The target is a putative anti-sigma-factor antagonist from Alphaproteobacteria, with the sequence: MSITLSVQSAGNVATVVVRGALTSDTQTAFKQQVEPVLSNPSVSKIKLDFSGLQSIEAASSGMLMFLSATAKSKNKSLGVSNANQQVLAVMHKANLGKVLEIA

The starting binder is a nanobody of 118 residues: QVQLVESGGGLVQAGGSLRLSCVVSGSISSTYVVGWYRQAPGKQRELVAAITSAGLIDYVDSVKGRFTISKDNAKKTVYLQMNSLKPEDTADYFCNLLAQGEIIFEVWGQGTQVTVSS

This is the structural model for those sequences.
Amino acid sequence: MSITLSVQSAGNVATVVVRGALTSDTQTAFKQQVEPVLSNPSVSKIKLDFSGLQSIEAASSGMLMFLSATAKSKNKSLGVSNANQQVLAVMHKANLGKVLEIA
Amino acid sequence: QVQLVESGGGLVQAGGSLRLSCVVSGSISSTYVVGWYRQAPGKQRELVAAITSAGLIDYVDSVKGRFTISKDNAKKTVYLQMNSLKPEDTADYFCNLLAQGEIIFEVWGQGTQVTVSS
Repeated sequence: MSITLSVQSAGNVATVVVRGALTSDTQTAFKQQVEPVLSNPSVSKIKLDFSGLQSIEAASSGMLMFLSATAKSKNKSLGVSNANQQVLAVMHKANLGKVLEIA
Repeated sequence: QVQLVESGGGLVQAGGSLRLSCVVSGSISSTYVVGWYRQAPGKQRELVAAITSAGLIDYVDSVKGRFTISKDNAKKTVYLQMNSLKPEDTADYFCNLLAQGEIIFEVWGQGTQVTVSS
């Protein structure tokens, strides 16, 4: 089981394409791959593209809350797009729409 | 070095209450999330409640209305007030910190056992 991130930049917007599953086993790899984008001073808008994300464990809701708080502290916006129905259900049940733009 | 120490677990009858504490030692940045997680025997660890440094709070549906997460910044402590406890709340409860340092880091506490008898 794995998770991989591909970062595509256009100006101040970084689109992060996420593939695999976000679980307790993949969360460390996810953190490590997202860190450079959060720390990049040229980036002001981060779009997490979940089109390749097959599943998310409910326990990973804290990680998404953390990423939202971190982005806000660095004056960056953070949003999610293209999540499948199962991933959307987890995100809505954890009320992540109040901290993330979900499209 | 950041450490988390949980306390407040124990044996309680169904319908009772417990208050868990998670004391954060060491220096952390202004951006963090503290979560309470639980793990029953043979089950995966699951989030119960989380609170951000800015005070944003979230709960899983199964504990809404019964559990309350809060923090005391002066004491560097995060609390989980657990009311109307049920046998299915029986688990090891763990405190977790995600924080922005030079890099993102994560710390787990050692856990505190909660047992709810019928």

Residues are numbered sequentially along each chain, not by an antibody scheme. All structures and binding outcomes described here are computed, and none has been measured.

The site is largely helical, with a nonpolar center formed by target Met63, Met65 and Phe66. Val33 in the binder's CDR1 and Leu98 and Ile104 in CDR3 gather around Phe66, while Ala50, Leu56 and Asp58 in CDR2 cover Met65. CDR3 also hydrogen-bonds to target Glu35, and framework Tyr37 to the backbone of target Ala59. Each variant is made from the current lead, initially this design, and compared with it.

## Variant 1: Val33Tyr and Ile104Arg

Binder Val33 and Ile104 both rest on target Phe66, and Ile104 also meets target Lys31 and Glu35. With tyrosine and arginine in their places, the design ranks worse, and no reliable binding arrangement emerges. Added bulk or a charge may disturb the nonpolar packing around Phe66, but the two effects cannot be separated.

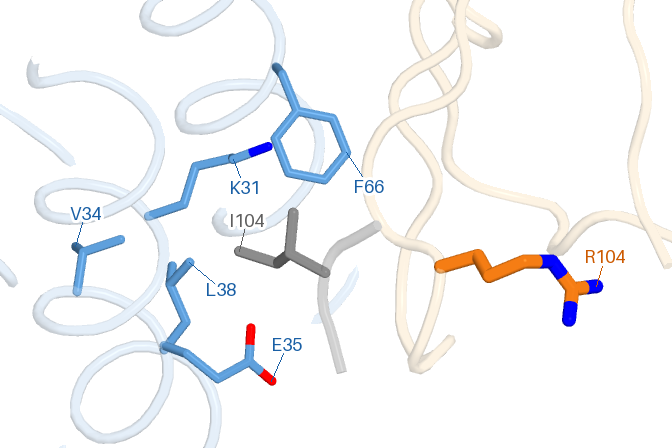
Ile104Arg overlaid on the earlier design's pose, with the old side chain gray, the new one orange, and target Lys31, Glu35 and Phe66 blue. These views use one predicted model apiece and draw its polar contacts as dashes; the discussion ignores those that don't recur across predictions.

## Variant 2: Val33Leu and Ile104Val

The same two neighbors of target Phe66 now stay aliphatic, one gaining a carbon and the other losing one. This variant is less likely to bind, by the model, and its placement is uncertain. Shape, as well as nonpolar character, appears to matter at one or both positions.

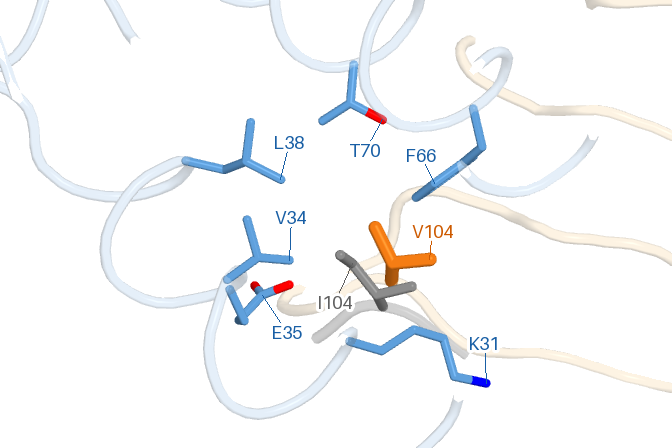
Ile104Val overlaid on the earlier design's pose, near target Lys31, Glu35 and Phe66.

## Variant 3: Tyr32Leu and Tyr59Asn

Binder Tyr32 only grazes target Phe66, and binder Tyr59 has no consistent partner. Replacing them with leucine and asparagine is computed to be unfavorable. The complex becomes poorly defined, which such sparse contacts do not explain. One or both rings may support the nanobody's own structure.

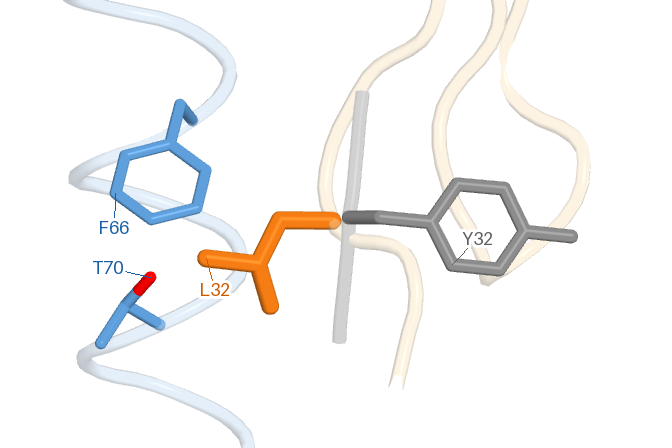
Tyr32Leu overlaid on the earlier design's pose, beside target Phe66 and Thr70.

## Variant 4: Leu56Thr and Leu98Val

Two binder leucines give way to smaller, beta-branched residues: Leu56, which lies against target Met65 and Val99, and Leu98, against target Met63 and Phe66. The variant ranks far better and becomes the current lead.

Val98 keeps both partners, whereas Thr56 only brushes Val99. Elsewhere, binder Thr31 reaches target Phe66, binder Leu47 meets target Ala94, and binder Glu46 forms a salt bridge with target Lys93. Trimming the side chains may let the whole binding face settle more favorably, although neither replacement can be credited alone.

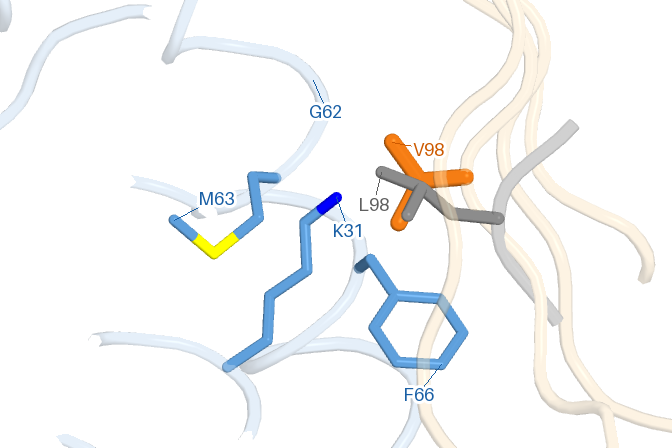
Leu98Val among target Gly62, Met63 and Phe66.

## Variant 5: Thr31Tyr and Tyr32Trp

Binder Thr31 now touches target Phe66 and Ala69, with its neighbor Tyr32 at the fringe of Phe66. When both are enlarged, the nanobody is predicted to bind far more weakly. It has no dependable position on the target, perhaps because the larger rings crowd CDR1 against the helix.

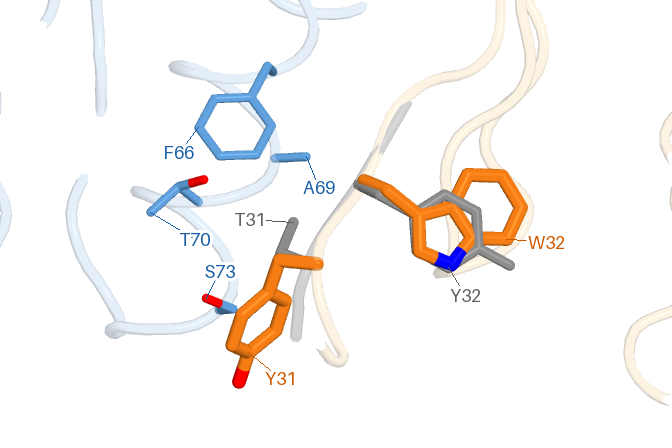
Thr31Tyr and Tyr32Trp beside target Phe66, Ala69, Thr70 and Ser73.

## Variant 6: Asp58Ser

Serine shortens binder Asp58, which lies on target Met65, and removes its charge. The result ranks far worse. Ser58 still touches Met65 and adds a hydrogen bond to the backbone of target Ala94, but binder Thr31 loses target Ala69. Serine may fill this space too poorly for the new bond to compensate.

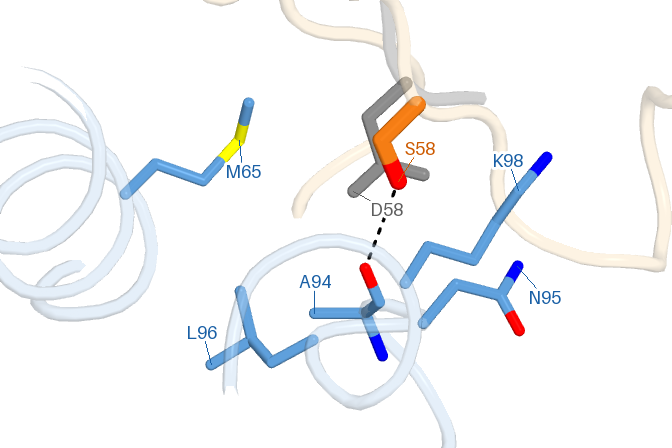
Asp58Ser with target Met65, Ala94 and Asn95.

## Variant 7: Tyr32Phe

This replacement removes the hydroxyl from binder Tyr32, a marginal neighbor of target Phe66. The ranking is essentially unchanged, and the current lead keeps tyrosine. Phe32 makes the same glancing contact, while binder Asp58 picks up target Asn95. The hydroxyl seems to contribute little.

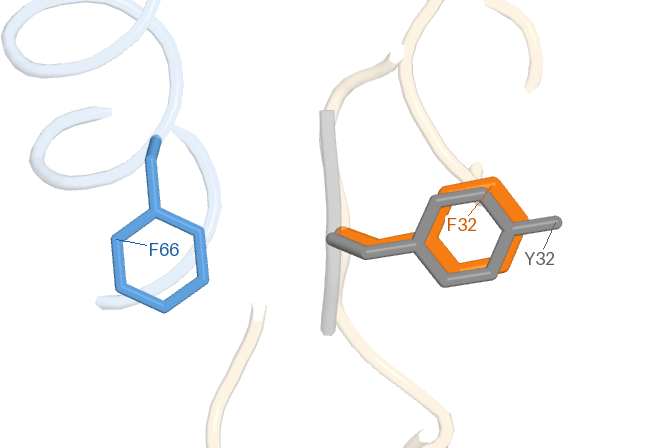
Tyr32Phe beside target Phe66.

## Variant 8: Ile57Ala

Binder Ile57 hydrogen-bonds to target Lys98 through its backbone. Cutting its side chain back to alanine is computed to be strongly unfavorable. That bond survives, yet binder Thr31 leaves target Phe66 and Ala69, and binder Ile104 loses its backbone bond to target Glu35. These distant losses suggest that isoleucine helps hold the binding face in shape.

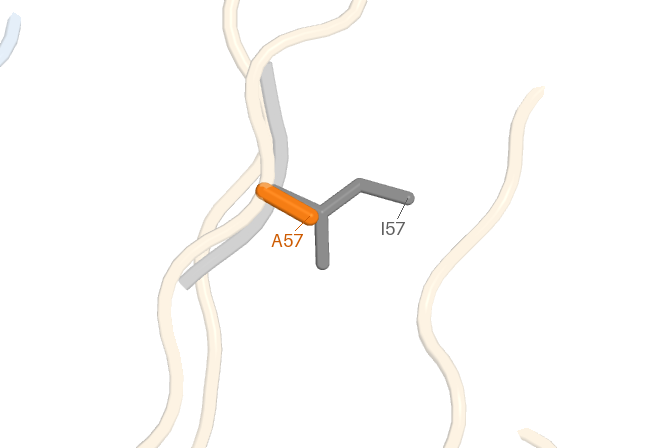
Ile57Ala, with no target residue near enough to be drawn.

## Variant 9: Tyr59Phe and Val98Arg

In the current lead, the backbone of Tyr59 bonds to target Asn95, and Val98 sits against target Met63 and Phe66. With phenylalanine and arginine there, the design is far less likely to bind, by the model, and no convincing complex forms. A long, charged side chain in the nonpolar center is the more plausible cause, though it is not tested alone.

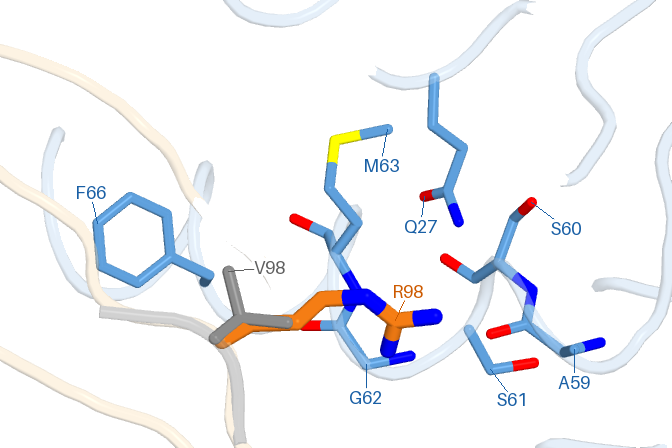
Val98Arg overlaid on the earlier design's pose, near target Gly62, Met63 and Phe66.

## Variant 10: Asp58His

Histidine puts a ring where binder Asp58 meets target Met65. This variant is predicted to bind more tightly and is carried forward as the current lead.

His58 lies against target Met65 and Asn95 and hydrogen-bonds to the Ala94 backbone. Binder Leu47 and Val60 gain contacts with Met65 and Ala94, respectively, while binder Thr31 loses target Ala69 and binder Tyr37 its bond to target Ala59. Since serine makes the Ala94 bond too, the gain more likely reflects fuller packing by the ring.

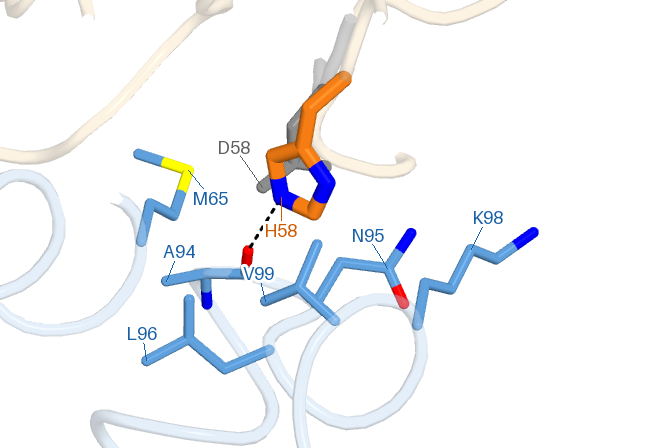
Asp58His with target Met65, Ala94 and Asn95.

## Variant 11: Val33Ile and His58Asp

Binder Val33, on target Met65 and Phe66, gains a carbon, while binder His58, engaged with target Met65, Ala94 and Asn95, reverts to aspartate. The pair ranks far worse and cannot be placed with confidence. The reversion undoes a predicted gain, and isoleucine may add crowding at the center.

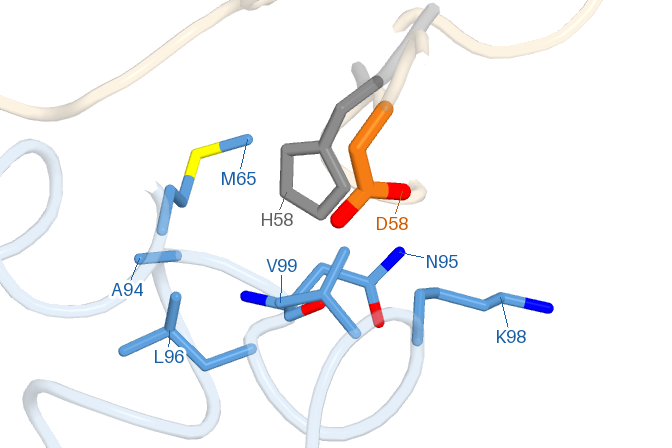
His58Asp with target Met65, Ala94 and Asn95.

## Variant 12: Gln100Pro and Ile104Leu

Both replacements fall in CDR3, where Gln100 hydrogen-bonds to target Glu35 and Ile104 spans target Lys31, Glu35, Met63 and Phe66. Predicted binding is far weaker, with no well-defined interface. Proline cannot supply glutamine's hydrogen bond and restricts the backbone, while leucine branches differently from isoleucine. Either change could unseat the loop.

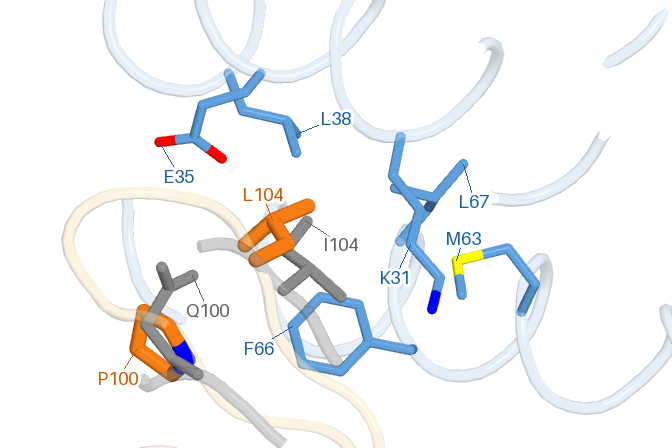
Gln100Pro and Ile104Leu near target Lys31, Glu35, Met63 and Phe66.

## Variant 13: Tyr59Phe and Ile104Val

Binder Tyr59, bonded through its backbone to target Asn95, loses its hydroxyl, and binder Ile104, between target Glu35 and Phe66, is shortened. The design ranks worse. Phe59 retains the backbone bond, but Val104 no longer reaches Glu35, and binder Gln100 loses its bond to that residue. These losses point toward CDR3 as the cause.

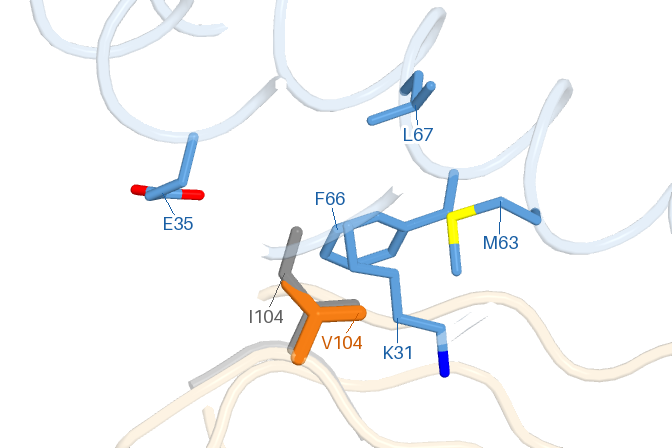
Ile104Val among target Lys31, Glu35, Met63 and Phe66.

## Variant 14: Tyr32Phe and Val33Leu

Binder Tyr32 skims target Phe66, while its neighbor Val33 rests on target Met65 and Phe66. The double replacement is computed to be unfavorable.

Both positions keep their partners, and binder Tyr37 and Gln44 gain hydrogen bonds to the target backbone at Ala59 and Ala58. However, binder Val98 and Ile104 lose target Met63. Because Tyr32Phe alone is neutral in an earlier lead, the longer leucine is the likelier cause, perhaps tilting CDR3 away.

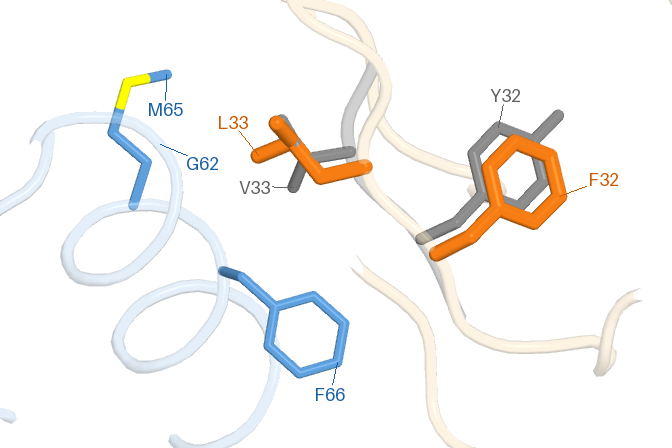
Tyr32Phe and Val33Leu beside target Gly62, Met65 and Phe66.

## Variant 15: Ile104Ala and Phe105Tyr

Alanine replaces binder Ile104, which bridges target Lys31, Glu35, Met63 and Phe66, and tyrosine replaces binder Phe105, which scarcely reaches Lys31. By the model, binding becomes less likely. Ala104 keeps only Lys31 and Phe66, and Tyr105 stays peripheral. Binder Gln100 trades its Glu35 bond for contact with Phe66, and binder Ile103 meets target Gln32, suggesting that the loop shifts around the vacated space.

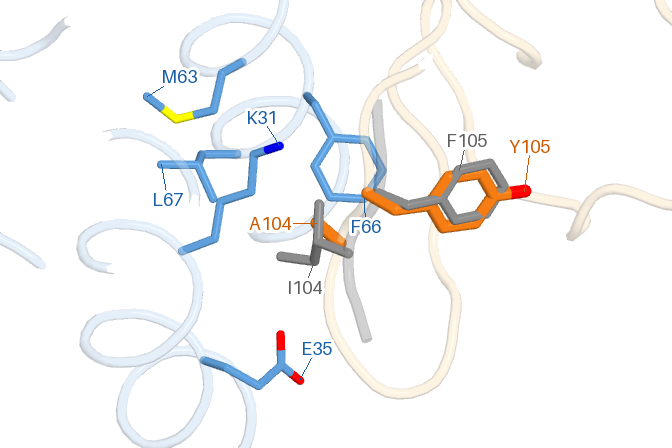
Ile104Ala and Phe105Tyr near target Lys31, Glu35, Met63 and Phe66.

## Variant 16: Ile104Val

Here binder Ile104, with those same partners, is shortened by one carbon and nothing else changes. The variant ranks worse. Val104 holds target Lys31 and Phe66 but releases Glu35 and Met63, and binder Gln100 again loses its hydrogen bond. Isoleucine's full length probably both fills the gap between the helices and positions the loop for that bond.

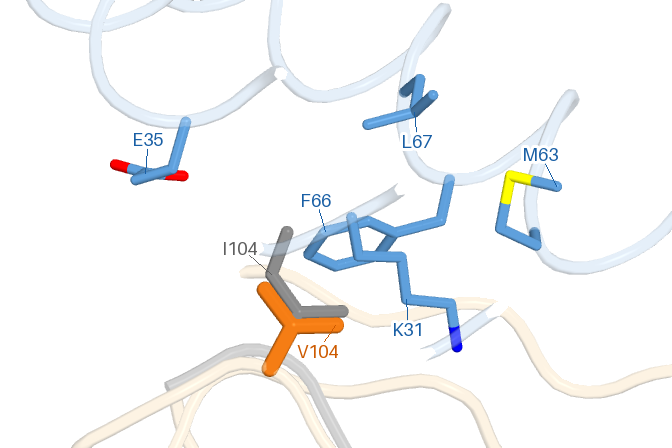
Ile104Val with target Lys31, Glu35, Met63 and Phe66.

## Variant 17: Tyr59Asn and Ile104Pro

Asparagine replaces binder Tyr59, whose backbone bonds to target Asn95, and proline replaces binder Ile104 beside target Glu35 and Phe66. The nanobody is predicted to bind more weakly. Asn59 preserves the bond, but Pro104 touches only target Lys31 and Phe66, and binder Gln100 moves from Glu35 to Phe66. The resemblance to Ala104 suggests underfilling again, although Asn59 may contribute.

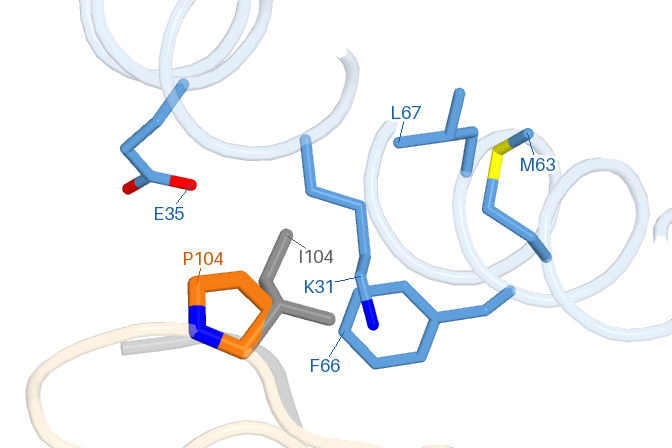
Ile104Pro with target Lys31, Glu35, Met63 and Phe66.

## Variant 18: Ala50Leu and His58Leu

Binder Ala50 and His58 both touch target Met65, and the histidine also engages target Ala94 and Asn95. Placing leucine at both positions is computed to be favorable, and this variant becomes the current lead.

Leu50 extends over target Ser61, Gly62 and Met65, while Leu58 meets target Met65, Asn95, Leu96 and Lys98. Binder Thr52 joins them on Met65, and binder Thr31 and Tyr37 recover their links to target Ala69 and Ala59. In exchange, the histidine's hydrogen bond disappears, binder Leu47 leaves Ser61 and Met65, and binder Val60 leaves Ala94. A fuller nonpolar enclosure of the methionine probably outweighs these losses, but each leucine's share is unknown.

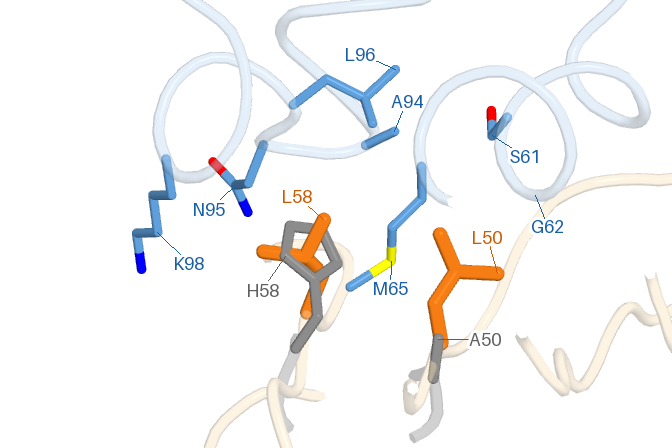
Ala50Leu and His58Leu with target Ser61, Gly62, Met65, Asn95, Leu96 and Lys98.

## Variant 19: Val33Ile

Binder Val33, set against target Met65 and Phe66, gains one carbon with no accompanying replacement. The design ranks far worse, and its position on the target is unresolved. As with the other enlargements tried here, the likely explanation is that there is little room beyond a valine.

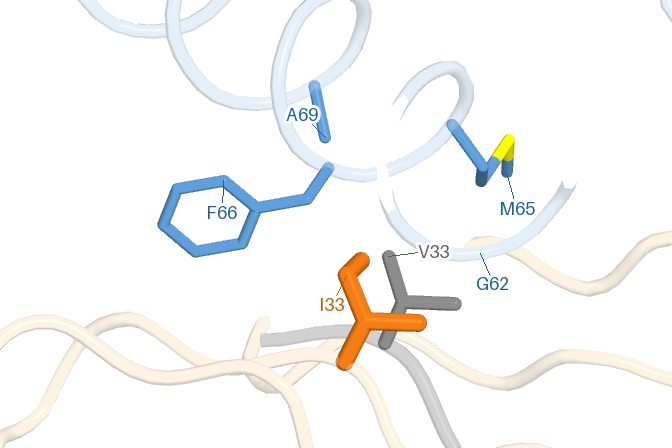
Val33Ile beside target Gly62, Met65, Phe66 and Ala69.

## The resulting design and the target's preferences

The best design overall is variant 18, which ranks far better than the start and has a confidently predicted interface. Relative to the start, it carries Ala50Leu, Leu56Thr, Asp58Leu and Leu98Val.

Its sequence is: QVQLVESGGGLVQAGGSLRLSCVVSGSISSTYVVGWYRQAPGKQRELVALITSAGTILYVDSVKGRFTISKDNAKKTVYLQMNSLKPEDTADYFCNLVAQGEIIFEVWGQGTQVTVSS

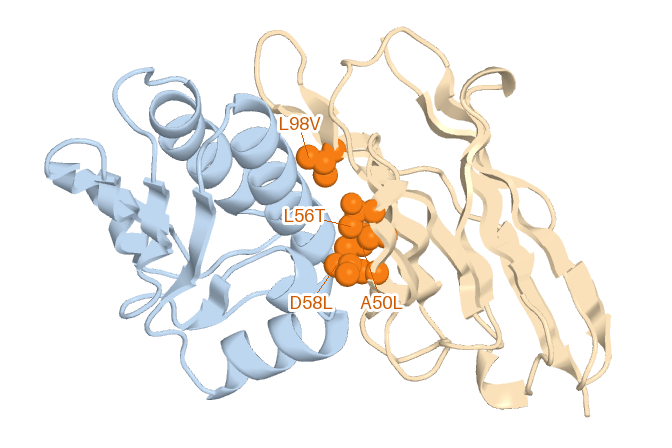
The whole final complex, with the target pale blue, the binder pale orange, and side chains that differ from the start as orange spheres.

The predictions favor closely fitted aliphatic side chains around target Met65 and Phe66. On the Phe66 side, this means valine at binder positions 33 and 98 and isoleucine at 104. The Met65 side accepts more bulk, with leucines at binder positions 50 and 58 alongside the smaller Thr56. Polar contacts border this center: binder Gln100 and the Ile104 backbone bond to target Glu35, binder Tyr37 bonds to the target backbone, and binder Glu46 pairs with target Lys93.

The predictions disfavor enlarging binder Val33, shortening Ile104, or reducing position 58 to serine, and they favor keeping Ile57 even though it meets the target through its backbone. Paired replacements also argue, less directly, against arginine in the nonpolar center, proline in CDR3 and larger rings in CDR1. At this site, an added hydrogen bond does not appear to make up for a poorer fit.